# Side-chain swaps in a minibinder for a Nudix hydrolase domain

The target is a Nudix hydrolase domain-containing protein from unclassified Candidatus Gracilibacteria.

Target sequence: MKNLPLVVRAFLFNTDGQILLTQHKPNTPWVLPGGHVEENENIHTAMLREIHEEFGISASFFEIDSEENLHHQGKKLKHFPLPISIYELSYKNAEGKDKSRVEYIFLMETTEKISETQTEEIYDYKWFDPDEILAMKPNIEAWDFMIEMLEKIIGIGEDNA

Starting binder: SELAEELRADLAGFEGTPEDLASYIQNFFAQHMPDEDGGVEEEEVTVTMQARVKDENGKLVEQEVTVTLVLTEAQKNVLYEALQ

Backbone model:
């Protein structure tokens, strides 16, 4: 059996504290930007590539809770910021066949502005205030698990401020 | 099946309007049975179901709702199982 497909997604914040969401088709739920990890890249380079390919911008990772301390920097080791969530998703495809993938969720920030999308895969994008996302209709305007994850992210940030 | 049970649970928690219900079910299948490669044959499916939906006053009431969906054969089978 080959390795499971890996997918990366990010809560990407701008300098106003807004979060980028995308739609792939009109009237579908707003989703986090991201995509599949390709050959010869790791999950971090894939996340940066997806943001650049889709929006033409650069972004930086950050961590809320991670501090220090187990990180080792050396010539053989290159430490990367941790994702906030990692999960395996098991599902059936539209033909009813069993599939699985692993998704990594990152926190990211950017100071750059998007002038236009760089790919046809994105129908629309928007920067949302977090309160707008929390008020979305679950599983109609945005996926319920994404809304729940944002609630937790905001709660952690408030506790650490 | 597990998917049919999951759909039943999702529908039991539904608090939208009748107009939202079709999108809600369609999105369930987009999320849980995605057409990853495209090209899987779909057909229009019309079903009438009992659902708890908001009426014109915003009150949740059990009523009969007819929805029209565009589904693959596998998705349709899950829907029919969930509605039994």
């Amino acid at each position: 059996m080959k390795n499971l497909p890996l997918v990366v997604r990010a809560f990407l914040f701008n300098t106003d504290g807004q979060i980028l969401l995308t739609q792939h088709k009109p009237n579908t739920p707003w989703v986090l930007p991201g995509g599949h990890v390709e050959e010869n890249e790791n999950i971090h380079t894939a996340m940066l590539r997806e943001i650049h390919e889709e929006f033409g911008i650069s972004a930086s990772f950050f961590e809320i809770d991670s501090e220090e301390n187990l990180h080792h920097q050396g010539k053989k080791l290159k430490h990367f910021p941790l994702p906030i969530s990692i999960y395996e998703l098991s599902y059936k495809n539209a033909e009813g066949k069993d599939k699985s993938r692993v998704e990594y969720i990152f926190l990211m920030e950017t100071t750059e502005k998007i002038s236009e999308t760089q790919t046809e895969e994105i129908y629309d994008y928007k920067w949302f205030d977090p309160d707008e996302i929390l008020a979305m209709k679950p599983n109609i305007e945005a996926w319920d698990f994404m809304i729940e994850m944002l609630e937790k992210i905001i709660g952690i940030g408030e506790d650490n401020a | 099946s597990e998917l049919a049970e999951e759909l039943r649970a999702d529908l039991a928690g539904f608090e939208g309007t009748p107009e939202d219900l079709a999108s809600y079910i369609q999105n369930f299948f987009a999320q849980h049975m995605p057409d990853e490669d495209g090209g899987v044959e779909e057909e229009e499916v019309t079903v009438t179901m009992q659902a708890r939906v908001k009426d014109e006053n915003g009150k949740l009431v059990e009523q009969e709702v007819t929805v029209t969906l565009v589904l693959t054969e596998a998705q349709k089978n899950v829907l029919y199982e969930a509605l039994q």

All structures and binding changes here are computed, not measured.

## 1. Asn27Val

Binder Asn27, in helix 2, rests against target Pro29 and Trp143 and hydrogen-bonds to the backbone of Asn139. Which way does Asn27Val shift affinity?

Downward, by prediction, so the starting design remains the baseline. The variant cannot be placed reliably on the target, possibly because valine has no amide for that hydrogen bond.

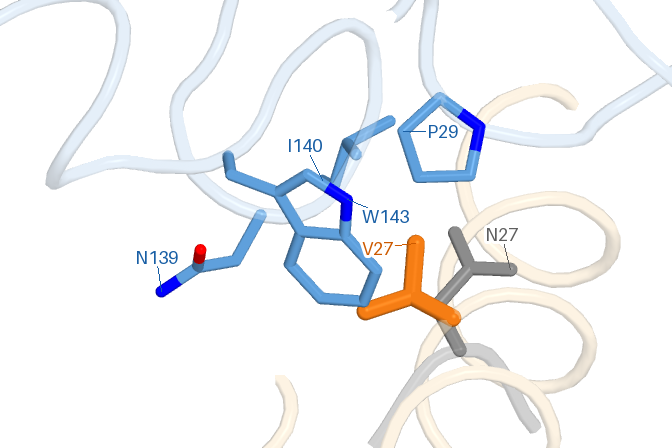
Asn27Val beside target Pro29, Asn139 and Trp143, with the old side chain gray, the new one orange and target residues blue. The close-ups each come from a single predicted structure, whose polar contacts are dashed; some don't hold up in repeat predictions, and the text doesn't count them.

## 2. Glu36Asp

Binder Glu36, in a loop, lies against target Tyr91 and hydrogen-bonds to it. Would Glu36Asp make a stronger or weaker binder?

Neither: predicted binding is comparable, and the baseline stays. Aspartate keeps both interactions, suggesting that a shorter acid suffices, though binder His32 loses its backbone bond to target Lys92.

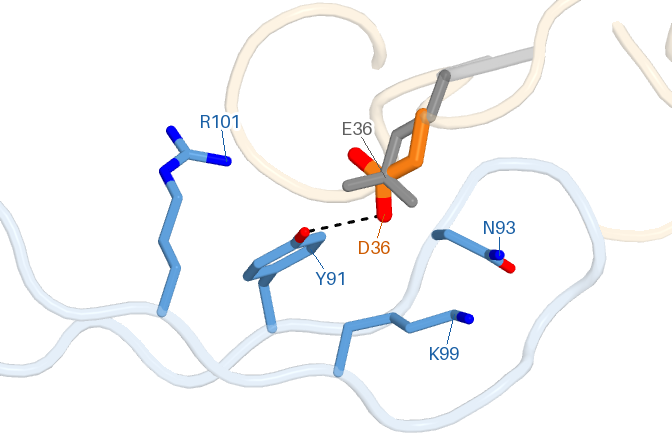
Glu36Asp with target Tyr91, Asn93, Lys99 and Arg101.

## 3. Gln31Arg

Binder Gln31, in helix 2, leans on target Trp143. What is the expected outcome of Gln31Arg?

Binding is likely much improved, and this becomes the baseline. Arginine keeps Trp143, reaches Phe145, hydrogen-bonds to Asn139 and forms a salt bridge with Asp144. Its length and positive tip seem well matched to aromatic rings beside an acid.

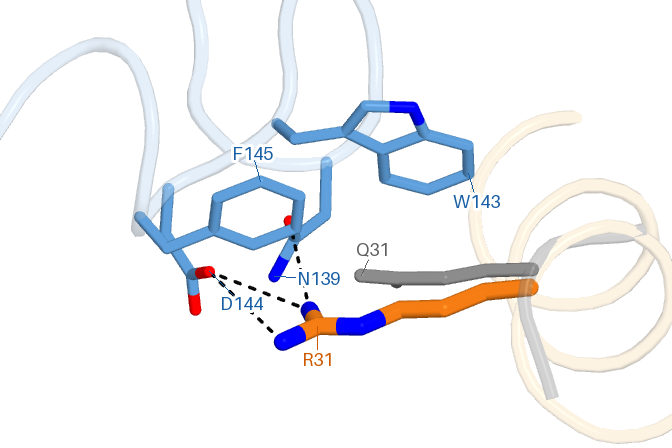
Gln31Arg with target Asn139, Trp143, Asp144 and Phe145.

## 4. Tyr24Gln

Binder Tyr24, in helix 2, covers target Asn139 and Ile140. Does Tyr24Gln make this a weaker binder?

Yes, far weaker in the model, and the swap is dropped. No dependable bound structure emerges. Glutamine probably cannot replace the broad surface that the ring offers this target loop.

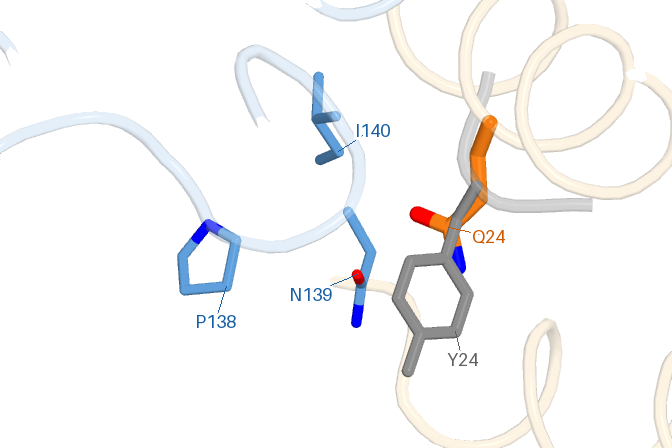
Tyr24Gln with target Pro138, Asn139 and Ile140.

## 5. Leu3Phe + Asp35Pro

Binder Leu3, in helix 1, contacts target Lys92, while loop residue Asp35 contacts target Ala94. Does Leu3Phe + Asp35Pro weaken or strengthen binding?

It greatly weakens predicted binding, so the baseline holds. Phe3 still meets Lys92, but Pro35 has no lasting contact. Binder Met33 and Pro34 lose their backbone bonds to Ala94, and Glu36 loses a salt bridge it makes to target Arg101 in the baseline. Proline may distort the loop, though the two swaps cannot be separated.

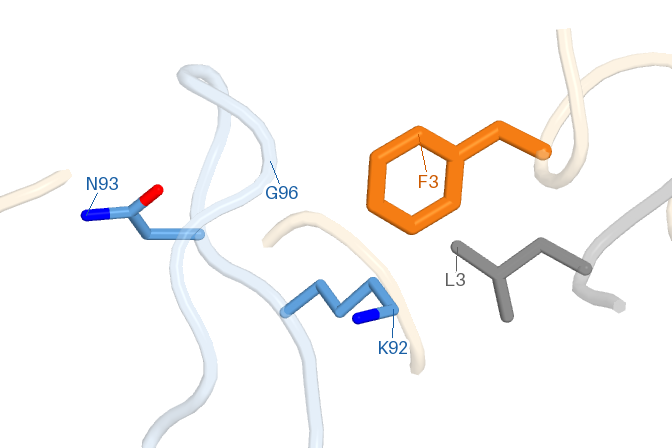
Leu3Phe with target Lys92, Asn93 and Gly96.

## 6. Arg31Glu + Met33Asp

Binder Arg31 engages target Asn139, Trp143, Asp144 and Phe145, and the backbone of loop residue Met33 bonds to target Lys92 and Ala94. Where does Arg31Glu + Met33Asp take affinity?

Sharply downward, by prediction, and neither swap is kept. The binder's placement becomes uncertain. Glutamate could repel Asp144, and aspartate could unsettle the loop, so either may contribute.

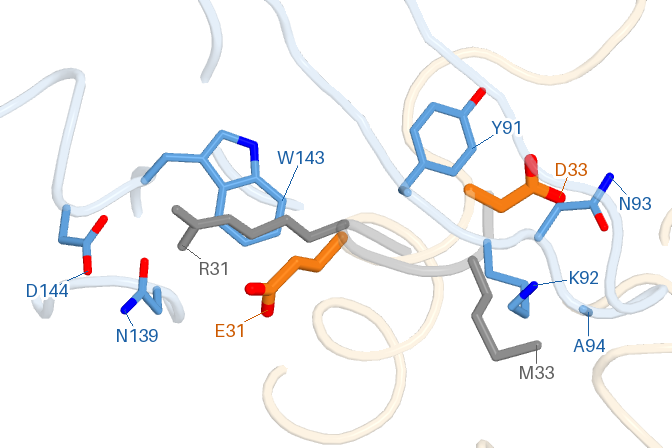
Arg31Glu + Met33Asp with target Lys92, Ala94, Asn139, Trp143 and Asp144.

## 7. Glu36Ile

Binder Glu36 lies against target Tyr91, hydrogen-bonds to it and pairs with Arg101. Would you call Glu36Ile stronger or weaker?

Much weaker, as modelled, so glutamate stays. Isoleucine still touches Tyr91 but makes neither polar interaction. Since aspartate is tolerated, this site appears to prefer a carboxylate to hydrophobic contact alone.

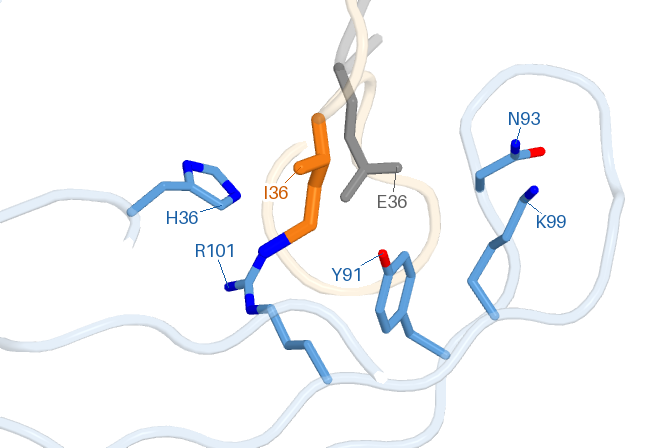
Glu36Ile with target His36, Tyr91, Lys99 and Arg101.

## 8. Ser23Leu

Binder Ser23, in helix 2, only grazes target Ile140. How should Ser23Leu compare with the baseline?

Binding is likely improved, and leucine joins Arg31 in the new baseline. It only brushes target Asn27 and Ile140, so the contacts explain little. Leucine favors helices more than serine does, which may help.

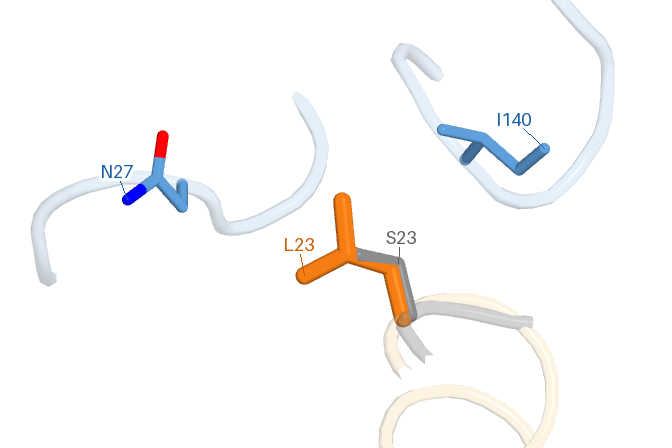
Ser23Leu with target Asn27 and Ile140.

## 9. Phe14Tyr

Binder Phe14, in a loop, makes glancing contact with target Ile140. Is the Phe14Tyr variant a weaker binder?

Yes, it is predicted to be weaker and is set aside. Tyrosine has no persistent target contact. So small a loss hardly explains the result, though the added hydroxyl might disturb the binder's own packing.

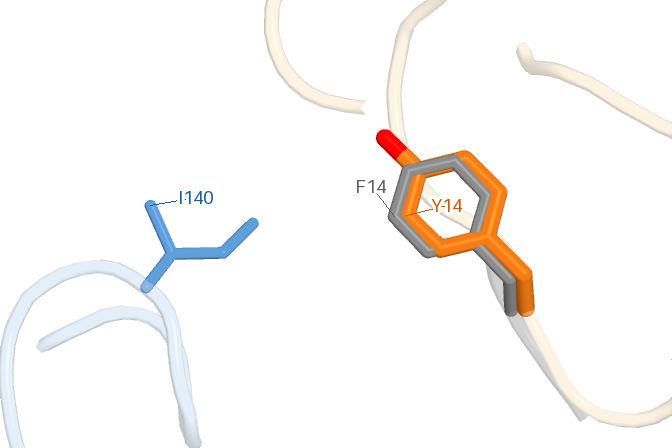
Phe14Tyr with target Ile140.

## 10. Arg31Gln + Glu36Tyr

Binder Arg31 spans target Asn139, Trp143, Asp144 and Phe145, while Glu36 bonds to target Tyr91 and Arg101. Does Arg31Gln + Glu36Tyr strengthen or weaken binding?

Computed binding weakens greatly, leaving the baseline unchanged. Gln31 retains only Trp143, and Tyr36 touches Tyr91 and Arg101 without bonding to them. Binder Ala30 gains contact with Trp143, but His32 loses its backbone bond to target Lys92. Both swaps remove a salt bridge and a hydrogen bond, so both plausibly matter.

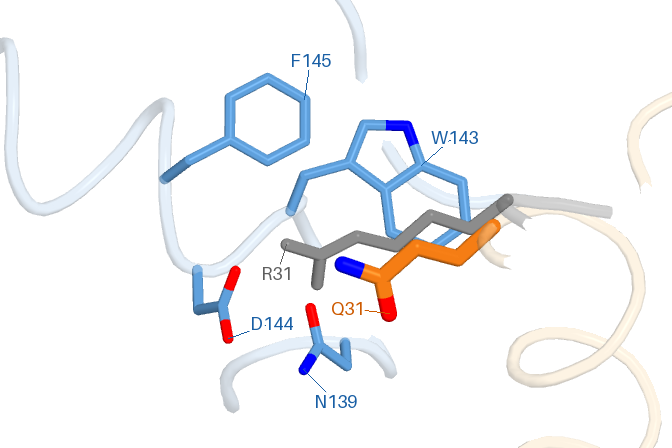
Arg31Gln with target Asn139, Trp143, Asp144 and Phe145.

## 11. Tyr24Arg + Glu36Phe

Binder Tyr24 sits on target Asn139 and Ile140, and Glu36 makes its polar links to target Tyr91 and Arg101. In which direction does Tyr24Arg + Glu36Phe move affinity?

Affinity likely drops, and the pair is discarded. Arg24 merely skims Pro138, Asn139 and Ile140. Phe36 lies against Leu89, Tyr91 and Arg101 without polar bonds. Again binder Ala30 gains target Trp143 while His32 loses its bond to Lys92. The added nonpolar contact apparently fails to offset the combined losses.

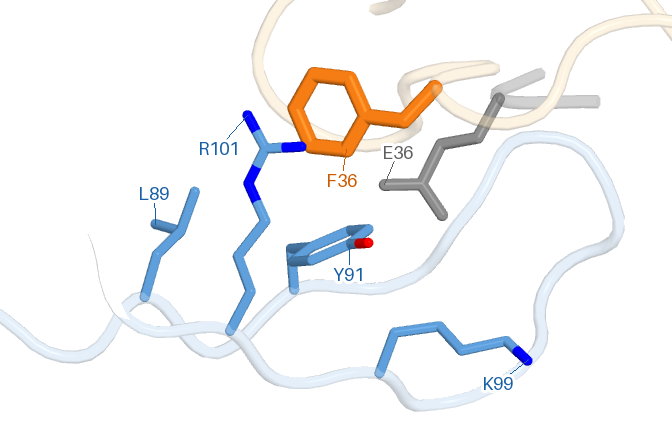
Glu36Phe with target Leu89, Tyr91, Lys99 and Arg101.

## 12. Gln75Asn

Binder Gln75, in helix 3, lightly touches target Ala94. Would Gln75Asn give a stronger or weaker binder?

A far weaker one, by prediction, so glutamine remains. Asn75 has no stable target contact. Binder Met33 loses its backbone bond to Ala94, Asp35 leaves Ala94, and Val40 leaves target Glu95, although Asp20 gains packing against target Lys137. Glutamine may help position the binder loop, a job the shorter amide could fail to do.

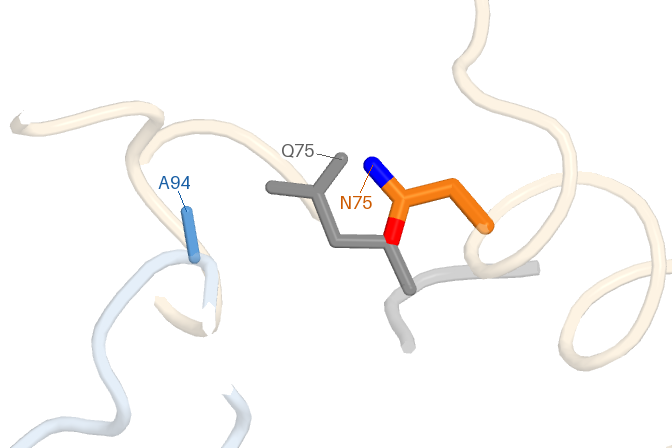
Gln75Asn with target Ala94.

## 13. Leu3Phe + Asp20Ser

Binder Leu3 meets target Lys92, while Asp20, in helix 2, forms a salt bridge with target Lys137 and touches Ile140. What outcome is expected for Leu3Phe + Asp20Ser?

Binding is likely severely impaired, and the baseline stands. The model finds no trustworthy arrangement. Serine cannot make the salt bridge, but Leu3Phe appears in two much poorer variants and could also be responsible.

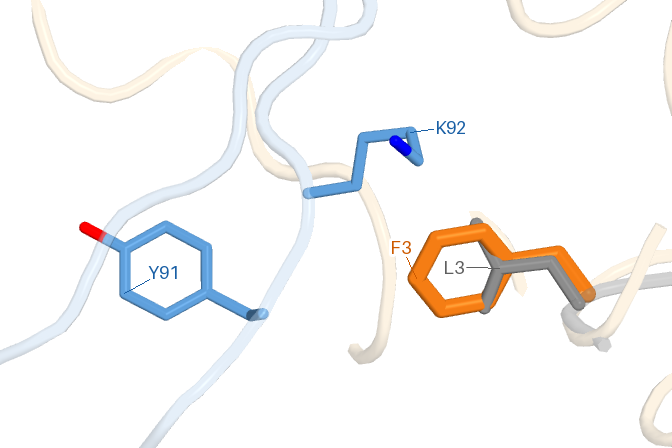
Leu3Phe with target Tyr91 and Lys92.

## 14. Asn27Phe

Binder Asn27 touches target Pro29 and Trp143 and bonds to the Asn139 backbone. Does Asn27Phe leave a weaker binder?

Yes, much weaker in the prediction, and asparagine is retained. The ring contacts target Asn27, Thr28, Pro29, Ile140 and Trp143, and binder Thr72 gains packing on target Ala94, but the Asn139 hydrogen bond is gone. Together with valine, this suggests that the small amide matters more than nonpolar surface.

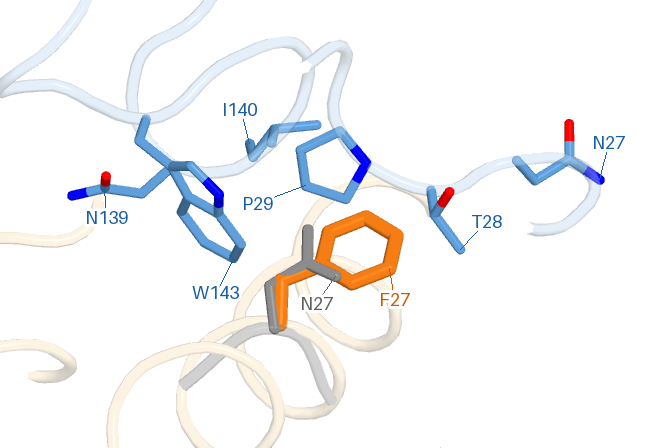
Asn27Phe with target Asn27, Thr28, Pro29, Asn139, Ile140 and Trp143.

## 15. Asp20Glu + Glu36Lys

Binder Asp20 pairs with target Lys137 and touches Ile140, while Glu36 bonds to target Tyr91 and Arg101. Does Asp20Glu + Glu36Lys weaken or strengthen binding?

It weakens modelled binding, and neither swap carries forward. Glu20 preserves the salt bridge and lies against Lys137 and Ile140. Lys36 touches Tyr91 without a hydrogen bond and brings positive charge near target Arg9 and Arg101. Repulsion is a plausible cause, though neither swap is tested alone.

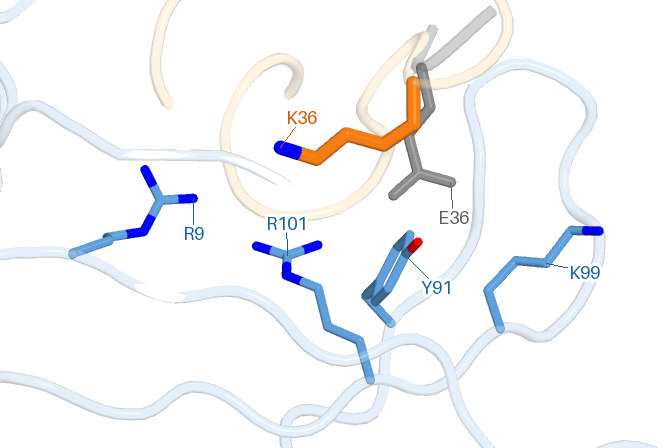
Glu36Lys with target Arg9, Tyr91, Lys99 and Arg101.

## 16. Asp20Asn + Met33Asp

Binder Asp20 contacts target Lys137 and Ile140, and the Met33 backbone bonds to target Ala94. Which way does Asp20Asn + Met33Asp push affinity?

Predicted affinity falls steeply, so the baseline is kept. No convincing complex forms. Asparagine removes the charge that pairs with Lys137, yet the other Met33Asp variant also lacks a reliable placement, leaving the cause unresolved.

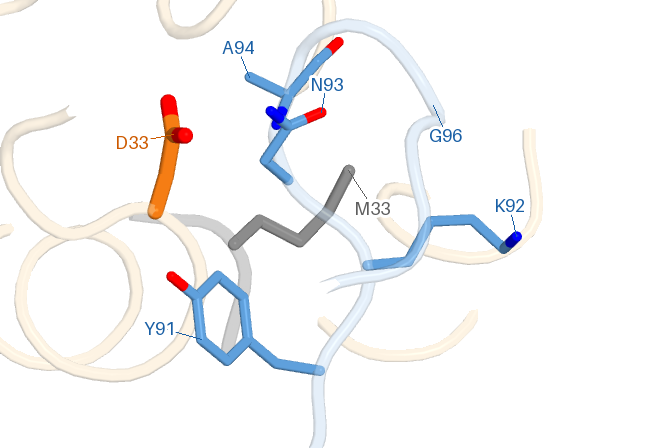
Met33Asp with target Tyr91, Lys92, Asn93 and Ala94.

## 17. Gly16Glu + Pro34Val

In the binder's loops, Gly16 has no regular target contact, while Pro34 rests on target Tyr91 and makes a backbone bond to Ala94. Would Gly16Glu + Pro34Val bind more strongly or more weakly?

More strongly, by prediction, and both swaps enter the baseline. Glu16 settles against target Lys137 and Ile140. Val34 keeps proline's contacts and adds a backbone bond to Lys92, probably through the backbone NH that proline lacks. Either swap may drive the gain, which comes despite losing the binder-to-target links from Met33 to Ala94, Glu36 to Arg101 and Val40 to Glu95.

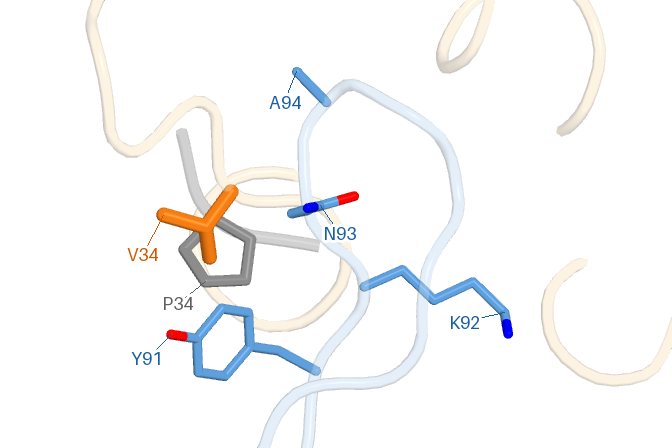
Pro34Val with target Tyr91, Lys92, Asn93 and Ala94.

## What does this target want from a binder?

The best design carries Gly16Glu + Ser23Leu + Gln31Arg + Pro34Val. It has a confidently modelled interface and is predicted to bind far better than the start.

Final binder: SELAEELRADLAGFEETPEDLALYIQNFFARHMVDEDGGVEEEEVTVTMQARVKDENGKLVEQEVTVTLVLTEAQKNVLYEALQ

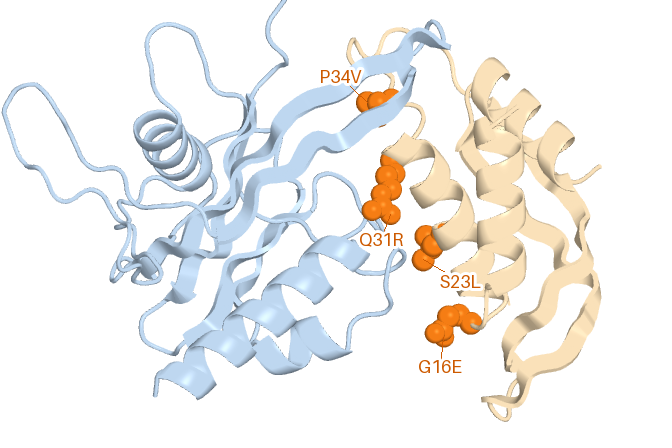
The final complex, with the target pale blue, the binder pale orange and side chains that differ from the start as orange spheres.

Along binder helix 2, the predictions favor arginine at 31 to reach target Asp144 and its aromatic neighbors, a small amide at 27 to bond to the Asn139 and Ile140 backbone, and tyrosine at 24 to cover those two residues. Leucine at 23 rests on Ile140 in the final design. An acid at 20 pairs with target Lys137, with Glu16 packing nearby, though neither position is tested alone.

At target Tyr91 to Ala94, the predictions favor backbone hydrogen bonds from binder His32 and Val34, plus an acid at 36 that hydrogen-bonds to Tyr91. The salt bridge to target Arg101 appears dispensable.

They disfavor valine or phenylalanine at binder position 27, glutamine at 24, isoleucine at 36, and even the conservative Phe14Tyr and Gln75Asn. Leu3Phe, Met33Asp, Asp35Pro, an aromatic or lysine at 36, and removing the charge at 20 also warrant caution, although each is seen only alongside another swap.